Editing a minibinder against a DinB superfamily protein

The target, a DinB superfamily protein from Planctomycetota, presents a surface of helices bordered by loops, with hydrophobic side chains, exposed glycines and polar groups. A 63-residue minibinder lays two helices across it. All structures and outcomes here are predicted by computation, and none has been measured.

Target sequence: MVSADALLFSYRWGAETLQKLTADIADDKFAEQPIPGINHPAWLVGHVSLYNDVIAALLRGQAFDNPWDAPCGKNSQPLADRAAYGSKTAILDQFQSGYEDAAAVMAEAHAAAWEAPLAHPTWGKQFATVAPAVVYLATTHLGLHVGQLSGWRRAAGMPRV

Starting binder: SESDEKIILLMILQFIEFILIEIRRIAKEQLEENGGDDEDAKELIEKAEKLIFEVQKIINKMF

Modelled complex:
Amino acid sequence: MVSADALLFSYRWGAETLQKLTADIADDKFAEQPIPGINHPAWLVGHVSLYNDVIAALLRGQAFDNPWDAPCGKNSQPLADRAAYGSKTAILDQFQSGYEDAAAVMAEAHAAAWEAPLAHPTWGKQFATVAPAVVYLATTHLGLHVGQLSGWRRAAGMPRV
Amino acid sequence: SESDEKIILLMILQFIEFILIEIRRIAKEQLEENGGDDEDAKELIEKAEKLIFEVQKIINKMF
Repeated sequence: MVSADALLFSYRWGAETLQKLTADIADDKFAEQPIPGINHPAWLVGHVSLYNDVIAALLRGQAFDNPWDAPCGKNSQPLADRAAYGSKTAILDQFQSGYEDAAAVMAEAHAAAWEAPLAHPTWGKQFATVAPAVVYLATTHLGLHVGQLSGWRRAAGMPRV
Repeated sequence: SESDEKIILLMILQFIEFILIEIRRIAKEQLEENGGDDEDAKELIEKAEKLIFEVQKIINKMF
């Protein structure tokens, strides 16, 4: 069993890295695509924000809608129009707020919440219980998209952070 | 298992994405060094950009 402290460390590291990678990106560049059609900062941060909310719902035993068709969901495409997205501050604040809520739930959740069956029609095929889904979303999924944010910076000619 | 194969595929796809971004960056530097007159560099940039887009689409669909 992975300790809550170890999982929270990894989740915090991903969230802090996201903040560091976006700190020097100008607001008017937050939807810039230096490569046509690629994921850009507004979409990437919006996308991982959806899954902070899924983490919290899973551990609270709450029903949730699959975020696939949400703005910045996996069925969406990143739009080149900057005006389609909120301000950089609003996007990052939404991510941070969802992260803080999910992290608090992860810190307080009892074993029964982690061990609960995941009966979702599609997600239940991949994850039998809540714990591996939360671990995946907080580590692998967040890390993948933080990596794409780093790739975007490199494509835009920005320095390493 | 099929779970393990999906994770390995995601790691491979992300690695490919980063390599293509680096190839594009190098090709853009070569094009700049040649004053914008390098048809091989232009073609490499274009192909890399298309592949980066397609790899990201595949990754997006997996999550």

Each design is made from the incumbent, the best binder so far, and compared with it. Edited residues always belong to the binder, and the partners they touch belong to the target.

Design 1. E17→A shortens a first-helix glutamate that grazes target Q148, while I59→Y enlarges a second-helix isoleucine resting on target L144. Computed binding goes down. Y59 lies against Q148 instead, A17 has no steady partner, and binder F63 loses H141 and L144. Weaker coverage of L144 may outweigh the new contacts made by binder L10 and Q56.

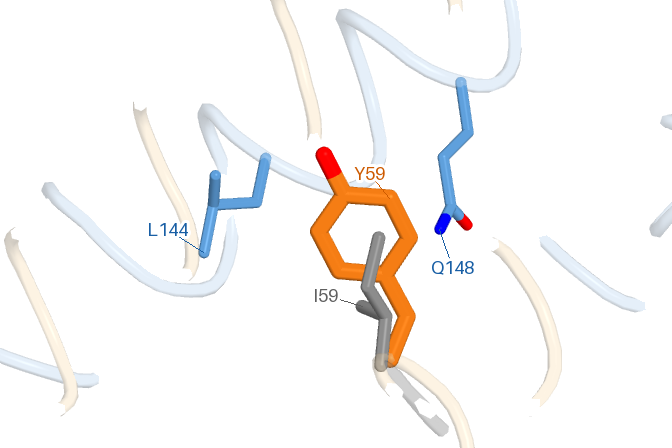
I59→Y near target L144 and Q148, with the old side chain gray, the new one orange and target residues blue. Dashes in these pictures mark polar contacts in a single prediction; the text goes by what most predictions agree on, which may be fewer bonds.

Design 2. Q56→M replaces a second-helix glutamine that sits against target I38 and N39 and hydrogen-bonds to the N39 backbone. M62→E changes a residue that only brushes K74. The result is a drop in computed binding. Methionine keeps the packing but lacks the amide, so the missing hydrogen bond is a plausible cost. Binder F63 also leaves L144.

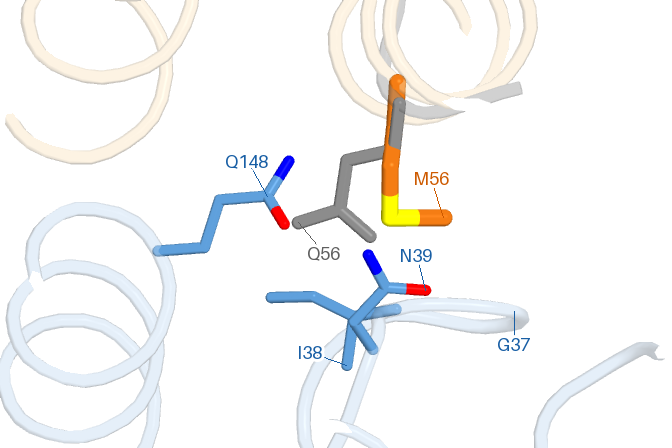
Q56→M with target G37, I38, N39 and Q148.

Design 3. R25→L removes a positive charge near target R154, E49→P alters a second-helix contact with I35, and K61→S shortens a residue whose backbone hydrogen-bonds to K74. Computed binding falls, and the binder cannot be placed reliably. Proline lacks the backbone NH that a helix uses, which makes it a suspect, though an unproven one.

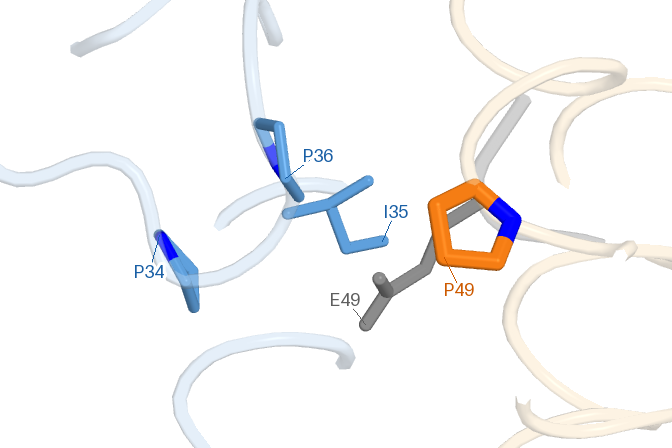
E49→P beside target P34, I35 and P36.

Design 4. Q14→Y and I59→L change residues on opposite helices that both lean on target L144; Q14 also hydrogen-bonds to its backbone. Computed binding holds about level, and the starting binder remains the incumbent. Y14 spreads over L144 and G147, while L59 just reaches Q148. The ring's broader packing may make up for the lost contacts.

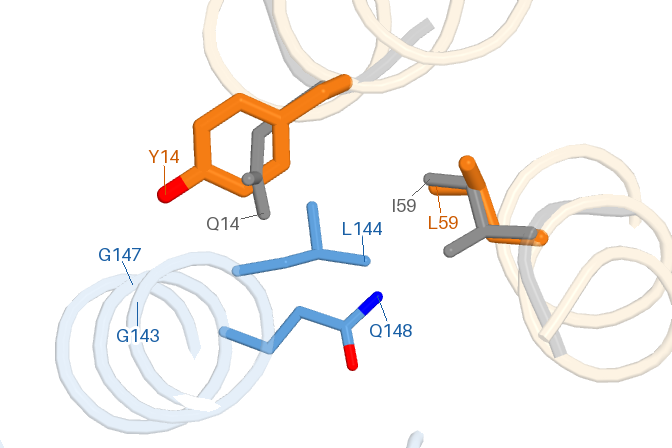
Q14→Y and I59→L around target L144, G147 and Q148.

Design 5. I59→N makes a contact with target L144 polar, and N60→L makes the neighboring residue, which hydrogen-bonds to N39, nonpolar. Computed binding goes down sharply, with no dependable pose. Each new side chain seems mismatched to the old one's partner: an amide for a hydrophobic surface, and a hydrocarbon for a hydrogen-bonding group.

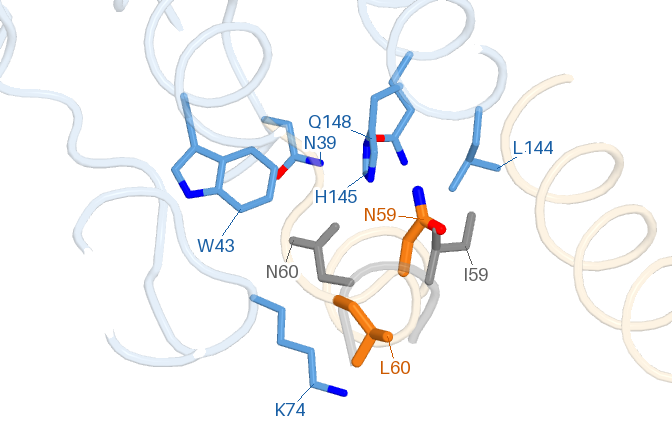
I59→N and N60→L overlaid on the incumbent's pose, near target N39, W43 and L144.

Design 6. Q14→R and Q56→K put positive charges in place of glutamines that hydrogen-bond to the target backbone at L144 and N39, respectively. A large fall in computed binding follows, and the binder's position is uncertain. Charged groups are costly to strip of water, which could matter at either closely packed site.

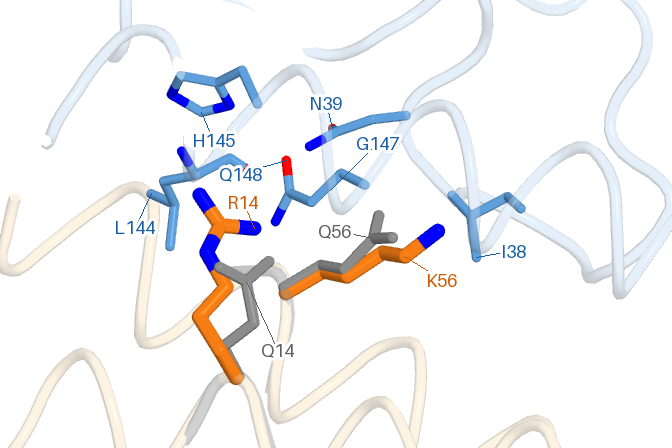
Q14→R and Q56→K overlaid on the incumbent's pose, near target I38, N39 and L144.

Design 7. E22→Q neutralizes the first helix's salt bridge with target R154, and N60→S shortens the residue that hydrogen-bonds to N39. Computed binding drops steeply, and no trustworthy complex emerges. Glutamine cannot supply the countercharge and serine may not reach N39, but the two effects cannot be separated.

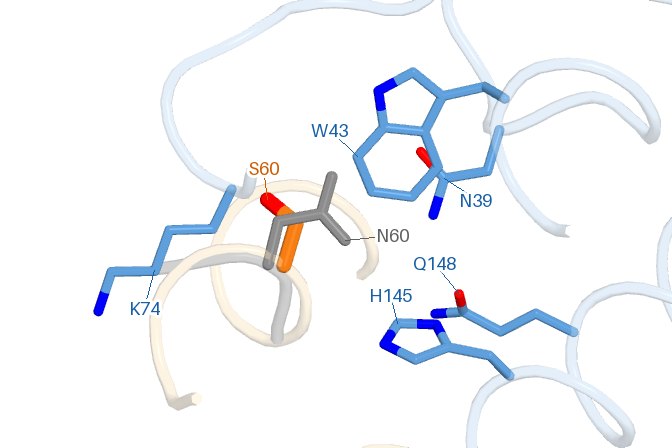
N60→S overlaid on the incumbent's pose, near target N39, W43 and Q148.

Design 8. I21→D places an acid where the first helix covers target G151, R154 and A155, and E49→L removes one beside I35. Computed binding ends far lower, without a reliable pose. Despite the nearby arginine, aspartate probably fits badly over glycine and alanine, where it would lose water with little in return.

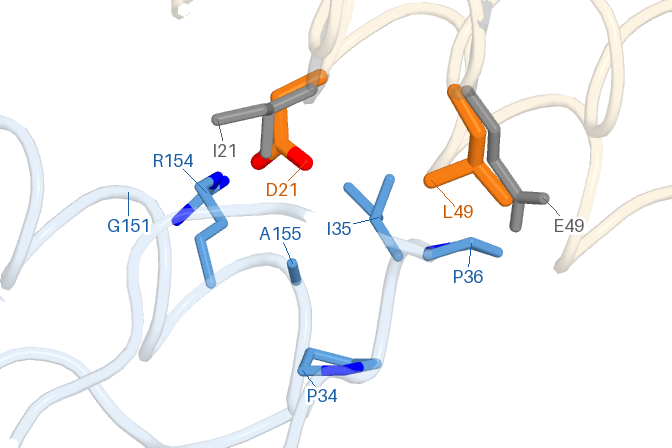
I21→D and E49→L overlaid on the incumbent's pose, near target I35, G151, R154 and A155.

Design 9. I7→E changes a glancing contact with target Y136, and K61→R changes the residue whose backbone bonds to K74. F63→Y adds a hydroxyl to the terminal ring lying on Y136, H141 and L144. Computed binding goes down. E7 and R61 keep the old contacts, while Y63 leaves L144, packs against W68, Q126, F127 and Y136, and bonds to H141 through its backbone. Binder N60 also gains W43. These additional contacts do not explain the decline.

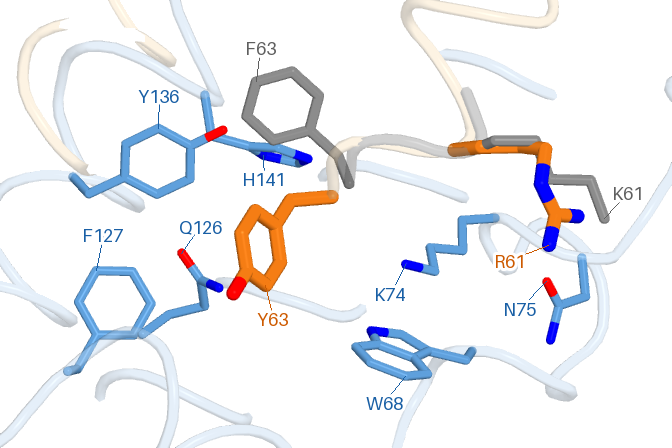
F63→Y and K61→R among target W68, K74, Q126, F127, Y136 and H141.

Design 10. S3→E alters a residue that skims target Q126, while Q14→N and I59→R change two that press on L144, the former also bonding to its backbone. Computed binding plunges, leaving the pose unresolved. Asparagine may be too short to do glutamine's job, and arginine brings charge to a hydrophobic patch.

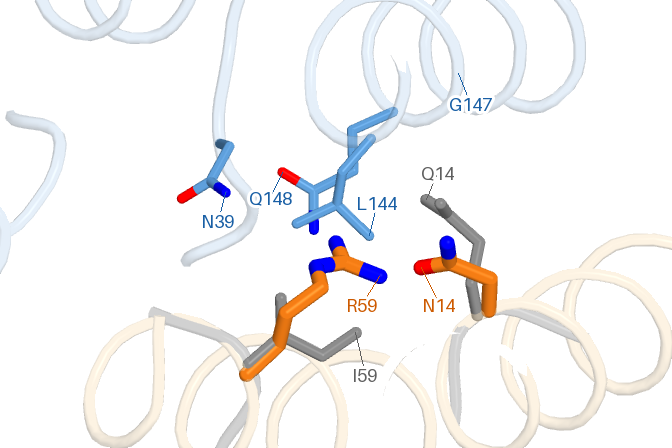
Q14→N and I59→R overlaid on the incumbent's pose, near target L144, G147 and Q148.

Design 11. R24→W replaces a first-helix arginine that touches target I35 and hydrogen-bonds to the backbones of P34 and A155. F63→A trims the terminal ring from Y136, H141 and L144. Computed binding goes up, and both edits enter the new incumbent. W24 covers P34, I35 and A155, and both A63 and binder L10 touch L144. A broad ring plausibly suits those three nonpolar side chains better than arginine does, although the smaller terminus may also help.

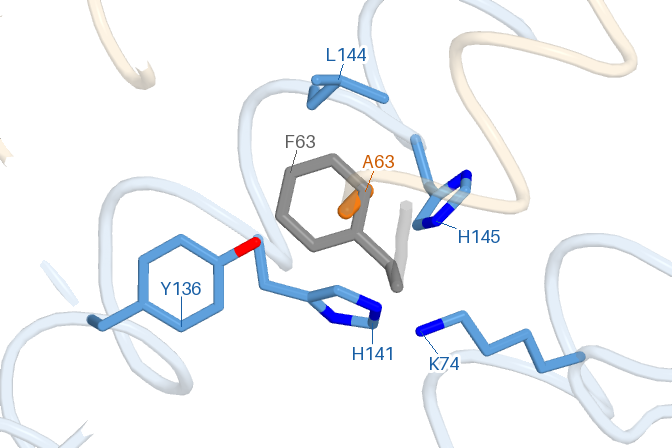
F63→A with target Y136, H141 and L144.

Design 12. E49→M changes a residue now lying against target I35 and P36, and I59→G removes a side chain from L144. Computed binding goes down by a wide margin. M49 keeps both partners, but G59 has none, and binder Q14 picks up G147. Glycine is the likelier cause, since it both gives up hydrophobic packing and tends to loosen helices.

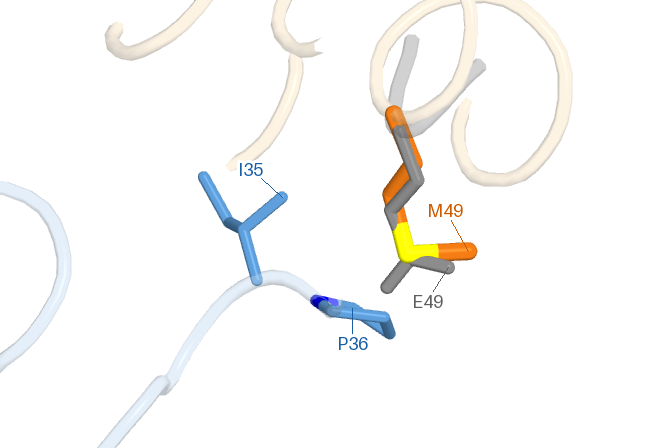
E49→M against target I35 and P36.

Design 13. K57→R changes a second-helix lysine with no lasting target contact, and M62→I changes a residue now brushing Y136. Computed binding rises sharply, making this pair part of the incumbent. R57 hydrogen-bonds to target N39 and the G37 backbone, I62 grazes K74, and the backbone of binder A63 bonds to Y136. Arginine's several donors seem well matched to this loop, though the edits are not tested separately.

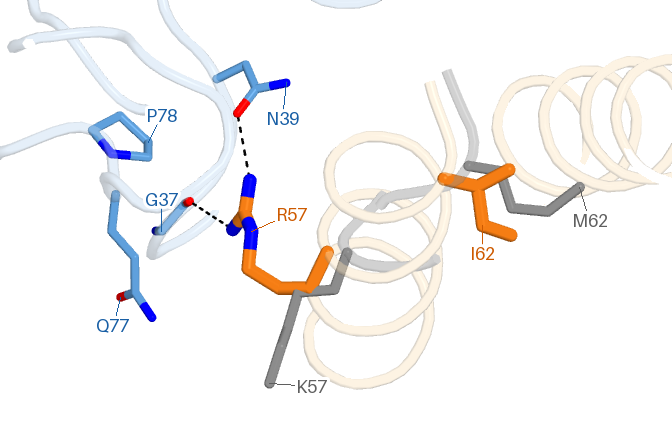
K57→R and M62→I with target G37, N39, Q77 and P78.

Design 14. F18→N takes a first-helix ring off target G147. N60→D charges a residue that hydrogen-bonds to N39 and rests on W43. Computed binding is essentially unchanged, so neither edit is kept. N18 makes no steady contact, while D60 bonds to both N39 and Q148. Aspartate retains asparagine's shape and ability to accept hydrogen bonds, which may be what leucine and serine lacked here.

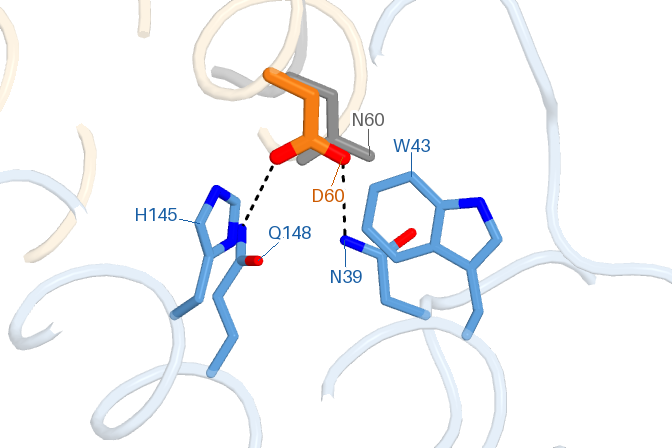
N60→D among target N39, W43, H145 and Q148.

Design 15. R25→K changes a residue that now packs against target R154 and bonds to its backbone despite their like charges. E49→K reverses the charge beside I35 and P36. Down goes computed binding. K25 reproduces arginine's contacts, including the charge clash, while K49 loses P36. That points tentatively to position 49, where an added positive charge may also be unwelcome.

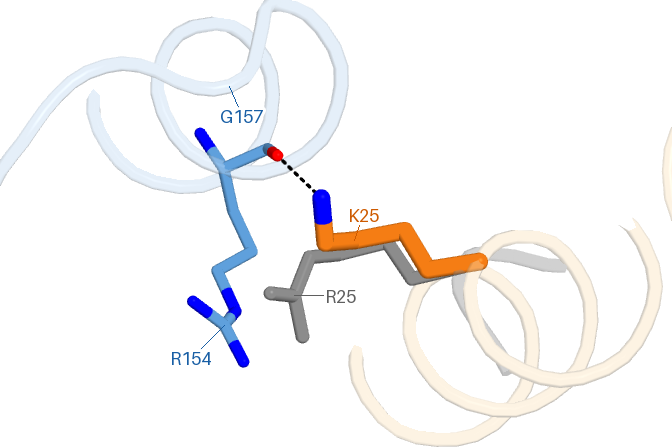
R25→K beside target R154 and G157.

Design 16. L10→F enlarges a first-helix contact with target L144, and E17→D shortens the glutamate grazing Q148. Computed binding suffers a large drop. F10 reaches both Y136 and L144, but D17 has no steady partner, binder Q14 stops packing on L144, and binder R25 loses its bond to R154. The ring may displace its neighbors, and aspartate is also a poorer helix former than glutamate.

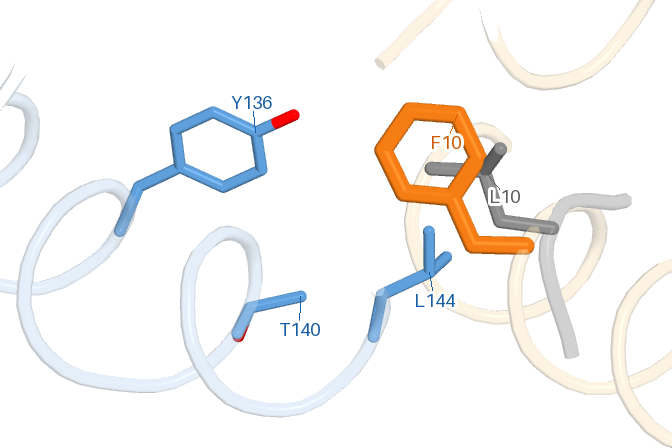
L10→F with target Y136, T140 and L144.

Design 17. L10→I reshapes the contact with target L144, F18→L shrinks the side chain on G147, and A63→F restores a ring to the terminal residue, whose backbone bonds to Y136. Computed binding declines. I10 stays on L144, and L18 only skims G147 and G151. F63 loses its hydrogen bond but packs among W123, Q126, F127 and Y136, while binder K61 bonds to N75. As in design 9, a terminal ring gathers contacts without evident benefit, and the cause remains unclear.

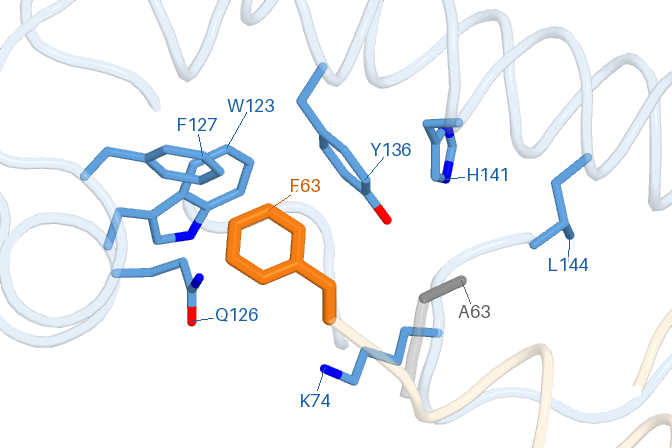
A63→F among target W123, Q126, F127 and Y136.

Design 18. Q14→V replaces the glutamine that packs on target L144 and bonds to its backbone. W24→V shrinks the ring spanning P34, I35 and A155. Computed binding goes down heavily. V14 keeps only the packing, and V24 reaches only I35. Binder E17, F18 and I21 find new contacts, but F18 leaves G147, and R25 and R57 lose bonds to the target backbone. Valine is probably too small at one or both sites.

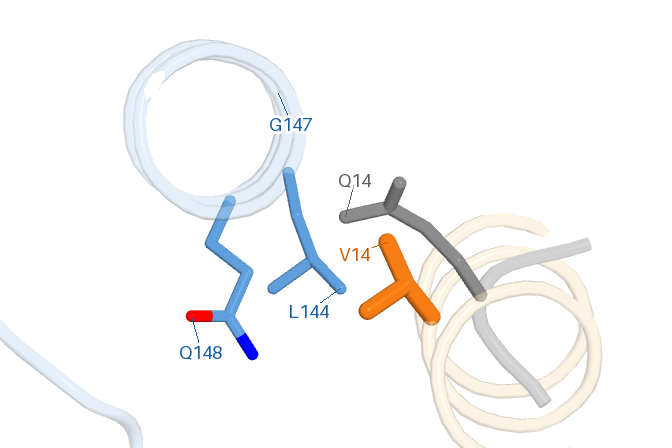
Q14→V near target L144, G147 and Q148.

Design 19. R25→V replaces the arginine that packs against and bonds to the like-charged target R154. D38→S, in the binder's loop, and E54→I, in its second helix, change residues with no steady target contact. Computed binding goes up, and all three edits are kept. V25 still touches R154, while S38 and I54 remain without partners. Relief of repulsion is a plausible reason. Leucine removed the same charge in design 3, but a proline accompanied it and may have masked any benefit.

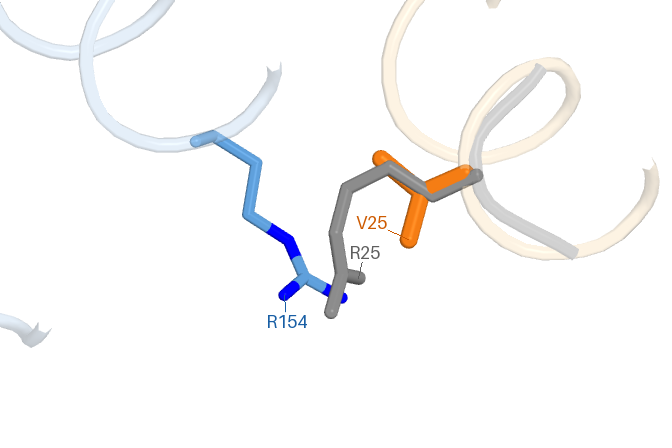
R25→V beside target R154.

Design 19 is the best overall, with a confidently modelled interface and computed binding far above the start. It carries R24→W, R25→V, D38→S, E54→I, K57→R, M62→I and F63→A.

Final binder: SESDEKIILLMILQFIEFILIEIWVIAKEQLEENGGDSEDAKELIEKAEKLIFIVQRIINKIA

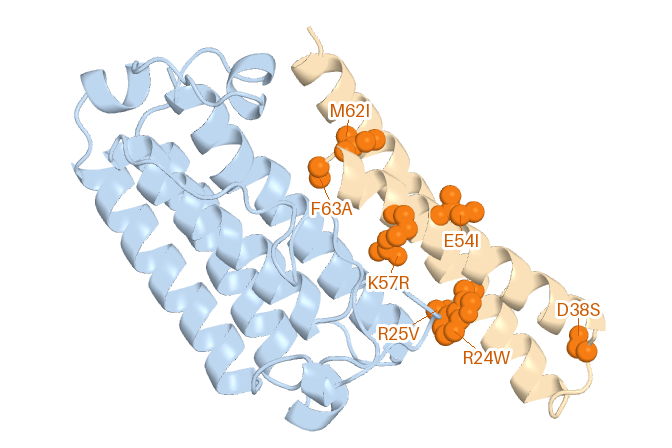
The final complex, with the target pale blue, the binder pale orange and side chains that differ from the start as orange spheres.

The predictions favor nonpolar coverage of two target patches. Around target L144, binder L10 and I59 supply aliphatic packing, and Q14 adds a bond to the backbone; Y14 with L59 is tolerated. Across target P34, I35, G151 and A155, the favored residues are a broad ring at binder position 24 and hydrophobic I21, supported by I52.

The target loop from G37 to N39 appears to want hydrogen-bonding partners: binder Q56, R57, and asparagine or possibly aspartate at 60. Beside target R154, the predictions favor acidic E22 and an uncharged residue such as V25. They also favor keeping E49 against target I35 and P36, and a small residue at binder position 63.

The things to avoid, by these predictions, are polar, charged or absent side chains at binder position 59, short ones at 14 and 24, an acid at 21 and proline within the second helix. Every design changes several residues at once, so these preferences are inferences about individual positions.